# Design review: a nanobody against a bacterial DUF1330 domain-containing protein

Target, the DUF1330 domain-containing protein: MGHTELDRDAAHAFFGNPPTGPVVMLNLLRFNEVADYTGHPELAPAEPISGRKAYGVYSEWTIPLLEAAGAAVELLAEAAVSLIGPADEHWDTALLVRYPSAQAFRDMTSSPEYLAGYGHRAAALADSRLIPLVPRS

Starting nanobody: EVQLVESGGGVVQPGGSLRLSCAASGFTFPNFSMYWYRQAAGIERELIASISKDGGTIYVDSVKGRFTISRDNSENTMYLQMNSLRAEDTGLYYCAAYNNEETIMDLYWGQGTLVTVSS

Backbone model:
């Protein structure tokens, strides 16, 4: 069972009382073998593409949006086998993105520009985690 | 050195068409994501379209269906076909590029080409 969308209650709790200062968004990503555009048929490419390539399309769209939001990619890494965890858990990529505030993240991800590319992310992912991290001083 | 040079801007009547070009040099063009921005007077520069290194395209709603981004990797050139132009499309149009082999979120910019839509 995959998790690719914000949990409504978790988002309400987090953004209703956000931390002050910078936040780092931890992304764990597992890609579909073939991107699944059934929820976004208007974005489907003429030829099938991998989930990883679809995530690339989304990522490339969001680069300038991240820059405009004052965000920075702090880590992009291929995930290896989980040394501790469920035996059937697998992640392809780990991604850490630092935002100057929770509001900067919220503003970017709710913008019409961001949402224009969102369907490619939805098509790319079989499973994901999005965990806000608050840097300790 | 990376250079991006826009051309094809001009004056056109509402409902008309223009085709912008962005000629690139100084880098391995097929490895780059390419973007079109526009800037109307008194407004911040806005992203309007992109084409990934793999050819995937994205448009903001205000241009979707009217504008088409494309690239010719053999000519190191990106294009923007603009149809059904409106007065609100008036502005300075910039191309930008991002090297997908870098983790730094720094874009390379062109100088811009002016599009004026007026009757």
């Amino acid at each position: 069972m995959g998790h690719t969308e914000l949990d409504r209650d978790a988002a309400h709790a987090f953004f209703g009382n956000p931390p002050t200062g910078p936040v780092v968004m931890l992304n764990l990503l597992r890609f579909n073998e073939v991107a699944d555009y059934t929820g976004h048929p208007e974005l489907a490419p003429a030829e099938p593409i991998s989930g990883r390539k679809a995530y690339g399309v989304y990522s490339e769209w969001t680069i300038p949006l991240l820059e405009a939001a004052g965000a920075a990619v702090e880590l992009l890494a291929e995930a290896a086998v989980s040394l501790i965890g469920p035996a059937d858990e697998h992640w392809d990529t780990a991604l850490l993105v630092r935002y100057p505030s929770a509001q900067a993240f919220r503003d970017m991800t709710s913008s019409p520009e961001y949402l224009a590319g969102y369907g490619h992310r939805a098509a790319a992912l079989a499973d994901s985690r999005l965990i806000p991290l608050v840097p300790r001083s | 050195e990376v250079q991006l040079v826009e051309s094809g801007g001009g004056v056109v009547q509402p409902g008309g068409s223009l085709r912008l070009s962005c000629a690139a040099s100084g880098f391995t063009f097929p490895n780059f994501s390419m973007y079109w921005y526009r800037q109307a007077a008194g407004i911040e520069r806005e992203l309007i379209a992109s084409i990934s290194k793999d050819g995937g395209t994205i448009y903001v709603d205000s241009v979707k269906g009217r504008f088409t981004i494309s690239r010719d990797n053999s000519e190191n050139t990106m294009y923007l076909q603009m149809n059904s132009l409106r007065a609100e499309d008036t502005g300075l149009y910039y191309c930008a590029a991002y090297n997908n082999e870098e983790t730094i979120m720094d874009l390379y910019w062109g100088q811009g080409t002016l599009v004026t839509v007026s009757s």

Every structure and binding effect here is a computed prediction, not a measurement.

## The binder loops facing target Glu60 and Ile63

The first variant makes the changes K53N and Y98R (numbering is sequential along each chain). Binder Lys53 in CDR2 only grazes target Glu60, while Tyr98 in CDR3 rests against target Ile63. After both changes, the binder is predicted to bind about as before, and the starting design remains the baseline. Asn53 and Arg98 keep the same contacts, suggesting that arginine's long aliphatic stem can stand in for the ring.

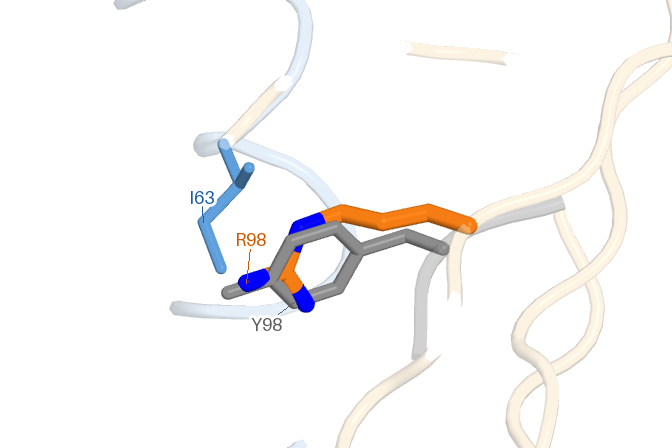
Y98R beside target Ile63, with the old side chain gray, the new one orange and target residues blue. The close-ups each come from a single predicted structure, whose polar contacts are dashed; some don't hold up in repeat predictions, and the text doesn't count them.

S33A removes a CDR1 hydroxyl that hydrogen-bonds to target Glu60. The binder bearing it outperforms the baseline in the predictions and replaces it. Ala33 still lies against Glu60, binder Ser52 gains contact with target Val57, and binder Glu46 no longer sits near the like-charged target Glu113. A small shift in seating may outweigh the lost bond.

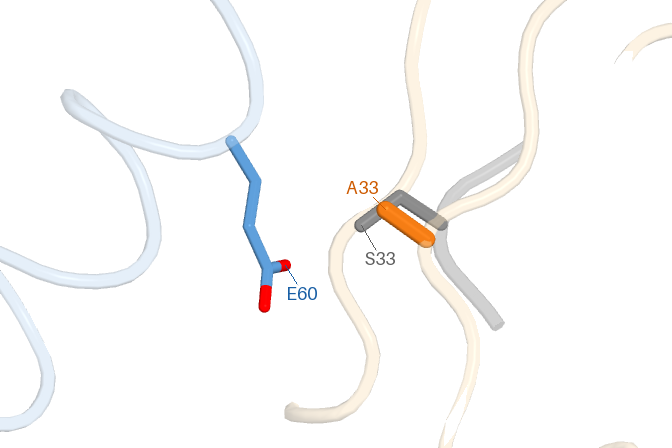
S33A beside target Glu60.

## CDR2 and the surface around target Val57 and Trp61

Y35F and I58L come together. Tyr35 in CDR1 hydrogen-bonds to the backbone of target Glu60 and touches target Pro64; Ile58 in CDR2 covers target Val57, Trp61, Ala116, Gly117 and His120. Against the baseline, the computed outcome is strongly negative for binding. No reliable pose emerges. Phenylalanine cannot make the backbone bond and leucine branches differently, so either change could be responsible.

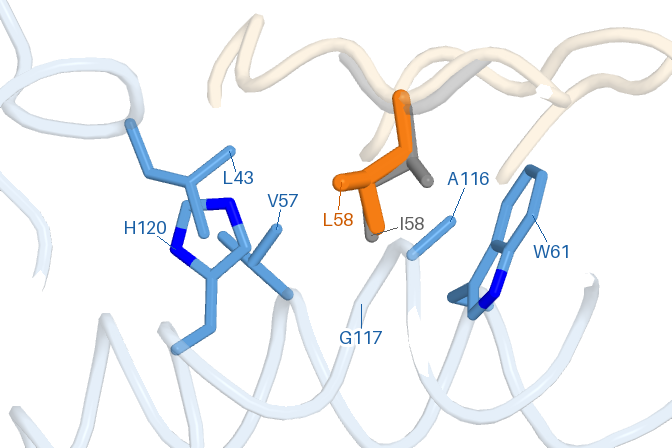
I58L among target Val57, Trp61, Ala116, Gly117 and His120.

The next variant pairs I58L with S50A, altering two CDR2 residues that touch target Trp61. The pair is expected to lower affinity sharply. The binder again cannot be placed with confidence. Leu58 is the common suspect, though it is never tested alone and the Ser50 hydroxyl may also matter.

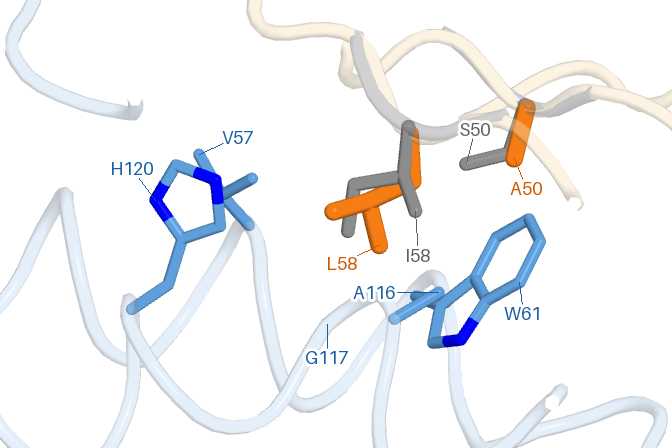
I58L and S50A, overlaid on the baseline pose, near target Val57, Trp61 and His120.

S52T adds a methyl group to the CDR2 serine lying against target Val57. After this change, the binder is predicted to bind far more loosely. Its pose is uncertain, but the result suggests that this site accommodates a branched side chain poorly.

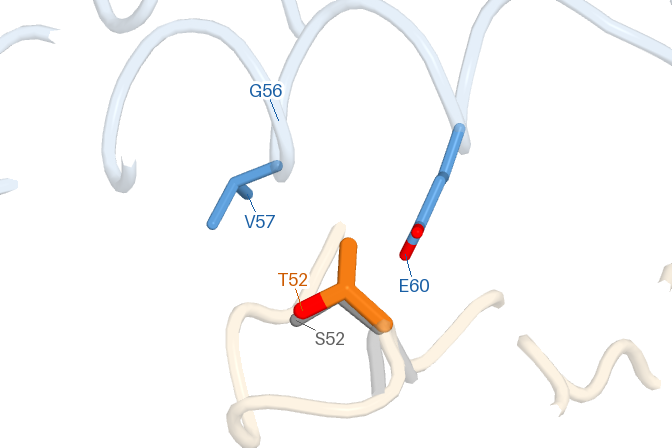
S52T, overlaid on the baseline pose, near target Gly56, Val57 and Glu60.

## Along the target helix from Val57 to Glu67

K53R and M105I alter two loops. Binder Lys53 now makes a salt bridge and a backbone hydrogen bond with target Glu60, while Met105 in CDR3 spans target Ile63, Leu66, Ala71, Ala72 and Val73. The binder bearing both is predicted to outperform the baseline, and both carry forward. Arg53 keeps the lysine's bonds, Ile105 settles on target Ile63, Leu66 and Glu67, and binder Leu107 also reaches Glu67. The stiffer isoleucine may suit the helix, although the two effects cannot be separated.

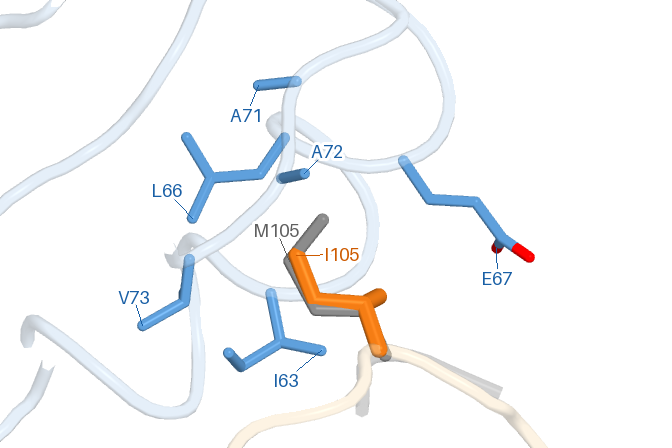
M105I among target Ile63, Leu66, Glu67, Ala71, Ala72 and Val73.

I58V shortens the binder residue stretching from target Val57 to His120, and D106T replaces a CDR3 aspartate with no lasting target contact. The computed comparison is positive for binding, making this variant the baseline. Val58 retains target Trp61, Ala116 and Gly117 but releases Val57 and His120; Thr106 finds no steady partner either. Valine may fit more easily while preserving isoleucine's beta branch, or removing a negative charge may help near this acidic helix.

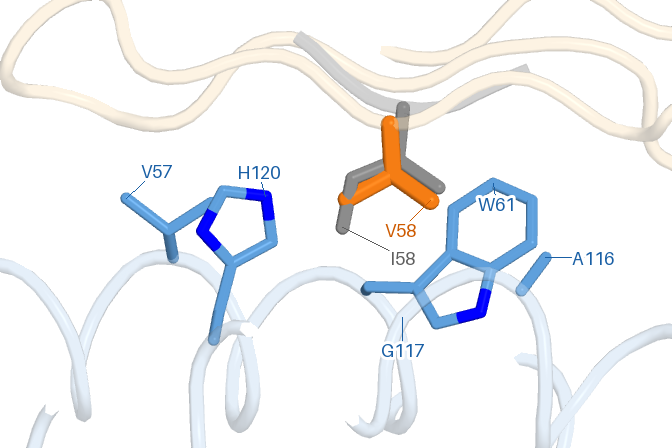
I58V among target Val57, Trp61, Ala116, Gly117 and His120.

Y35R replaces the binder tyrosine that bonds to the target Glu60 backbone and leans on Pro64. This change is expected to lower affinity greatly. No dependable pose results. A flexible, charged side chain probably cannot reproduce the ring's flat surface and precisely held hydroxyl, even with a glutamate nearby.

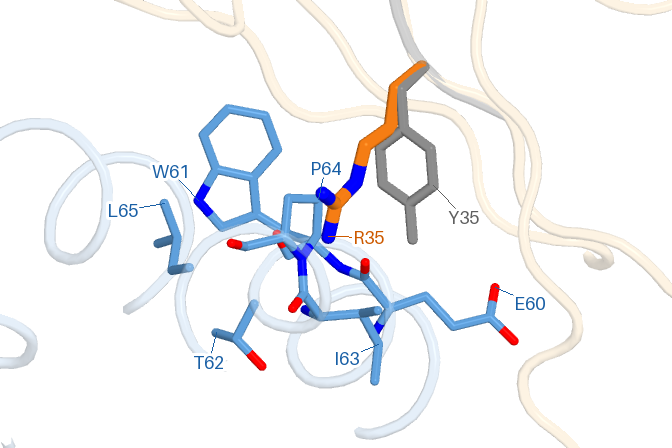
Y35R, overlaid on the baseline pose, beside target Glu60 through Leu65.

N100L and T103L put two leucines in CDR3, where Asn100 hydrogen-bonds to target Glu60 and Thr103 brushes target Val73. After these changes, the binder is predicted to bind more tightly, and both join the baseline. Leu100 lies against Glu60 without the bond, Leu103 lightly touches target Val73 and Leu76, and binder Ser52 gains contact with Glu60. As with S33A, nonpolar contact may serve better than an exposed hydrogen bond, though Leu103 could also contribute.

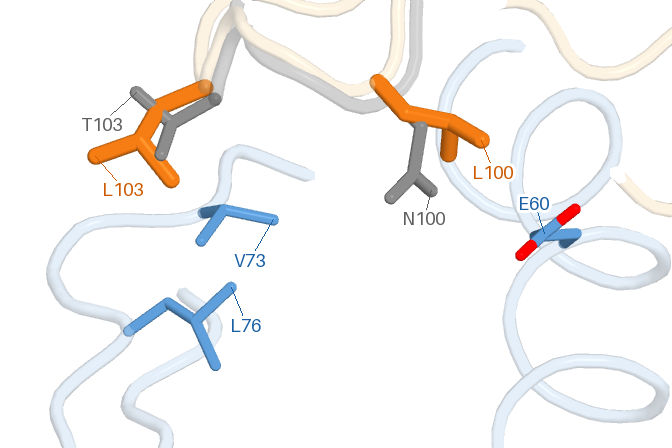
N100L and T103L with target Glu60, Val73 and Leu76.

## The center, over target Glu60 and Trp61

S50Y puts a large ring where a small binder serine meets target Trp61. The binder bearing it falls far below the baseline in predicted binding. Tyr50 touches target Val57, Glu60 and Trp61 and hydrogen-bonds to Glu60, but binder Ala33 and Ser52 lose their packing against that glutamate, and Arg53 loses its backbone bond to it. The ring probably wedges its neighbors away.

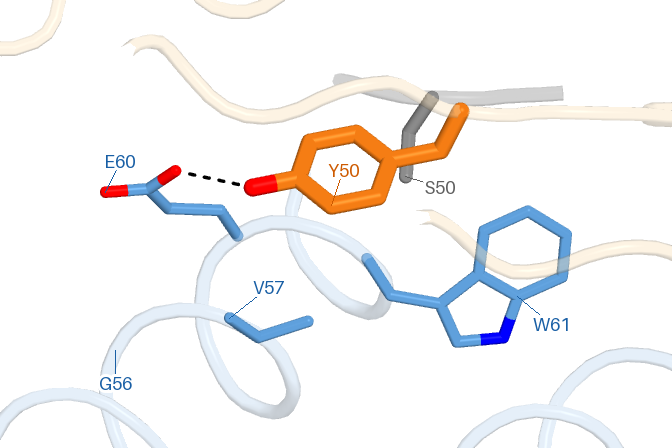
S50Y among target Gly56, Val57, Glu60 and Trp61.

S52T returns, now with V58I. Binder Ser52 contacts target Val57 and Glu60, and binder Val58 sits on target Trp61, Ala116 and Gly117. Computed against the baseline, the pair is strongly negative for binding. Thr52 keeps the serine's partners and Ile58 regains target Val57 and His120, so the contacts do not explain the drop. Threonine is the likelier cause, given its earlier effect alone.

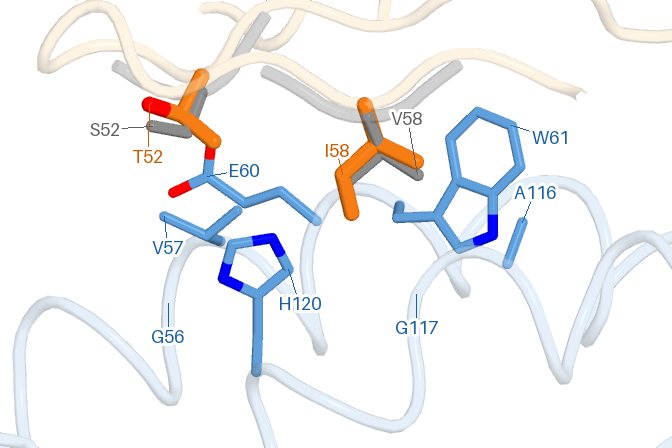
V58I and S52T near target Val57, Glu60, Trp61 and His120.

A33S and Y35Q change two CDR1 residues that rest on target Glu60, the tyrosine also bonding to its backbone. Together they are expected to weaken affinity severely. Ser33 recovers its hydrogen bond, but Gln35 only skims the target. Binder Tyr98 now bonds to the Glu60 backbone, while binder Leu47 loses target Pro64 and Ile105 loses target Leu66 and Glu67. Loss of the Tyr35 ring probably unsettles the interface, and undoing S33A may add to the cost.

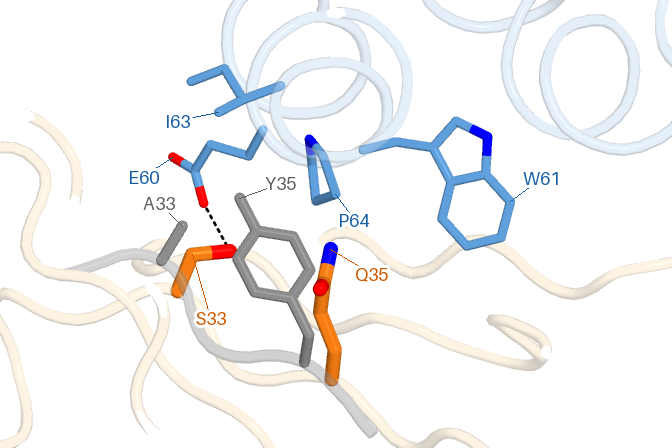
Y35Q and A33S with target Glu60, Trp61, Ile63 and Pro64.

## The edges, near target Lys53, Glu67 and His120

D54N alters a CDR2 aspartate that just reaches target Lys53, and L107Y replaces the CDR3 leucine on target Pro64 and Glu67. After both, the binder is expected to bind about as before, so neither is kept. Asn54 contacts target Lys53 and bonds to its backbone. Tyr107 keeps only Glu67, while binder Tyr98 picks up Pro64 and Glu67. Binder Leu47, Leu100 and Ile105 lose contact with target Pro64, Glu60 and Leu66, respectively, so gains and losses plausibly cancel.

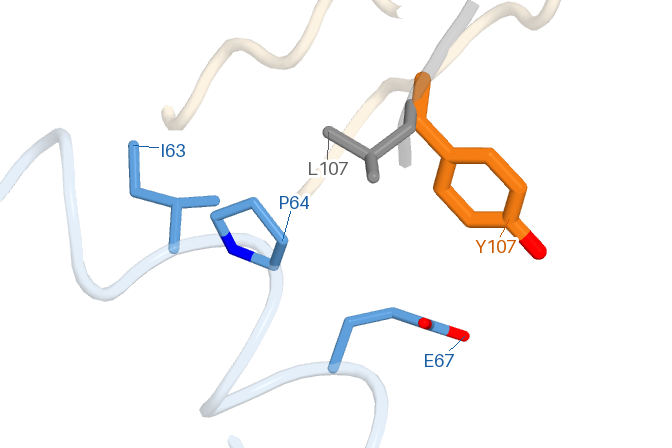
L107Y with target Ile63, Pro64 and Glu67.

Y35K replaces the binder tyrosine on target Glu60 and Pro64, while T57W enlarges a CDR2 threonine in faint contact with target Val57 and His120. The binder bearing both is predicted to underperform the baseline by a wide margin. Its placement is unresolved. Losing tyrosine fits the other results at position 35, although the bulky tryptophan may also interfere.

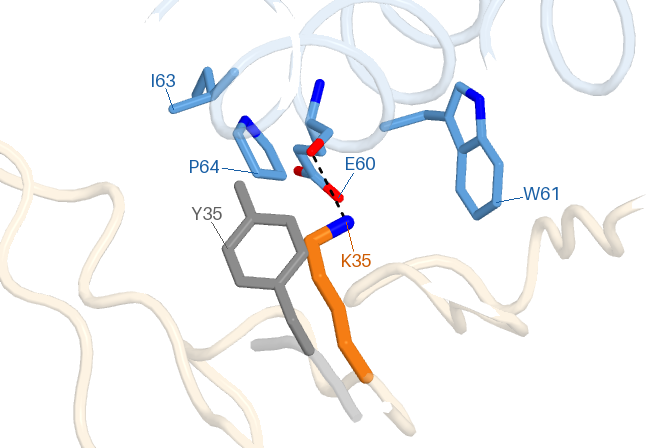
Y35K with target Glu60, Trp61, Ile63 and Pro64.

Y59E changes a CDR2 tyrosine that grazes target Ala116, and L107V shortens the binder leucine on target Pro64 and Glu67. The computed outcome is negative for binding, and the baseline stands. Glu59 remains peripheral, Val107 makes no sustained contact, and binder Ile105 loses target Leu66 and Glu67. Valine seems too short to reach the helix, though the added negative charge may also hurt.

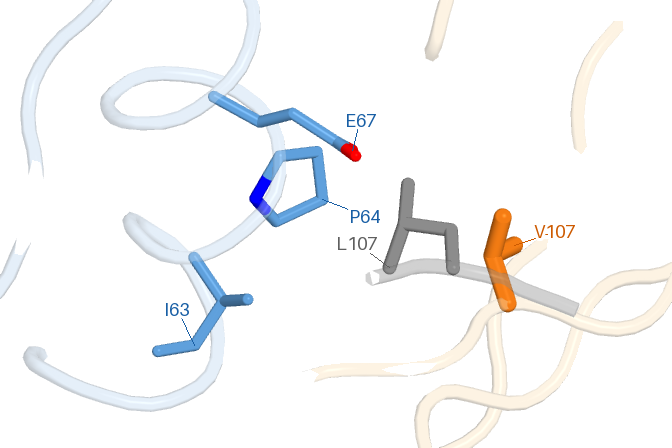
L107V with target Ile63, Pro64 and Glu67.

## The whole interface

The best design carries S33A, K53R, I58V, N100L, T103L, M105I and D106T. It has a confidently modeled interface and is predicted to bind far better than the start.

Final nanobody: EVQLVESGGGVVQPGGSLRLSCAASGFTFPNFAMYWYRQAAGIERELIASISRDGGTVYVDSVKGRFTISRDNSENTMYLQMNSLRAEDTGLYYCAAYNLEELIITLYWGQGTLVTVSS

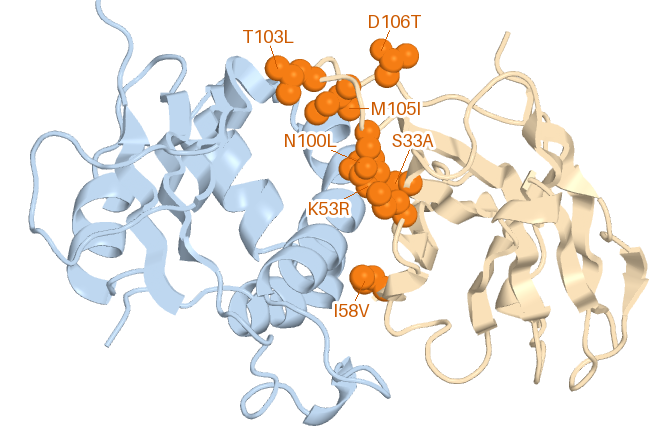
The final complex, with the target pale blue, the binder pale orange and side chains that differ from the start as orange spheres.

The predictions favor a binder that fits closely along the target helix from Val57 to Glu67. Binder Tyr35 appears central, bonding to the target Glu60 backbone and covering Pro64. Around it they favor small residues, Ala33, Ser50 and Ser52, with binder Arg53 and Leu100 also meeting Glu60.

Target Trp61 appears well served by the binder's aliphatic Leu47, Val58 and Val60. In CDR3, the favored design places Tyr98 on target Ile63, where arginine also seems tolerated, Ile105 on target Leu66, Glu67 and Val73, and Leu107 on target Pro64 and Glu67.

The predictions argue against replacing binder Tyr35, or placing tyrosine at 50 or threonine at 52. Leucine at 58 and valine at 107 also look unfavorable, though each appears only alongside another change. Extra contacts or hydrogen bonds do not by themselves improve predicted binding, particularly when they displace neighboring residues from the helix.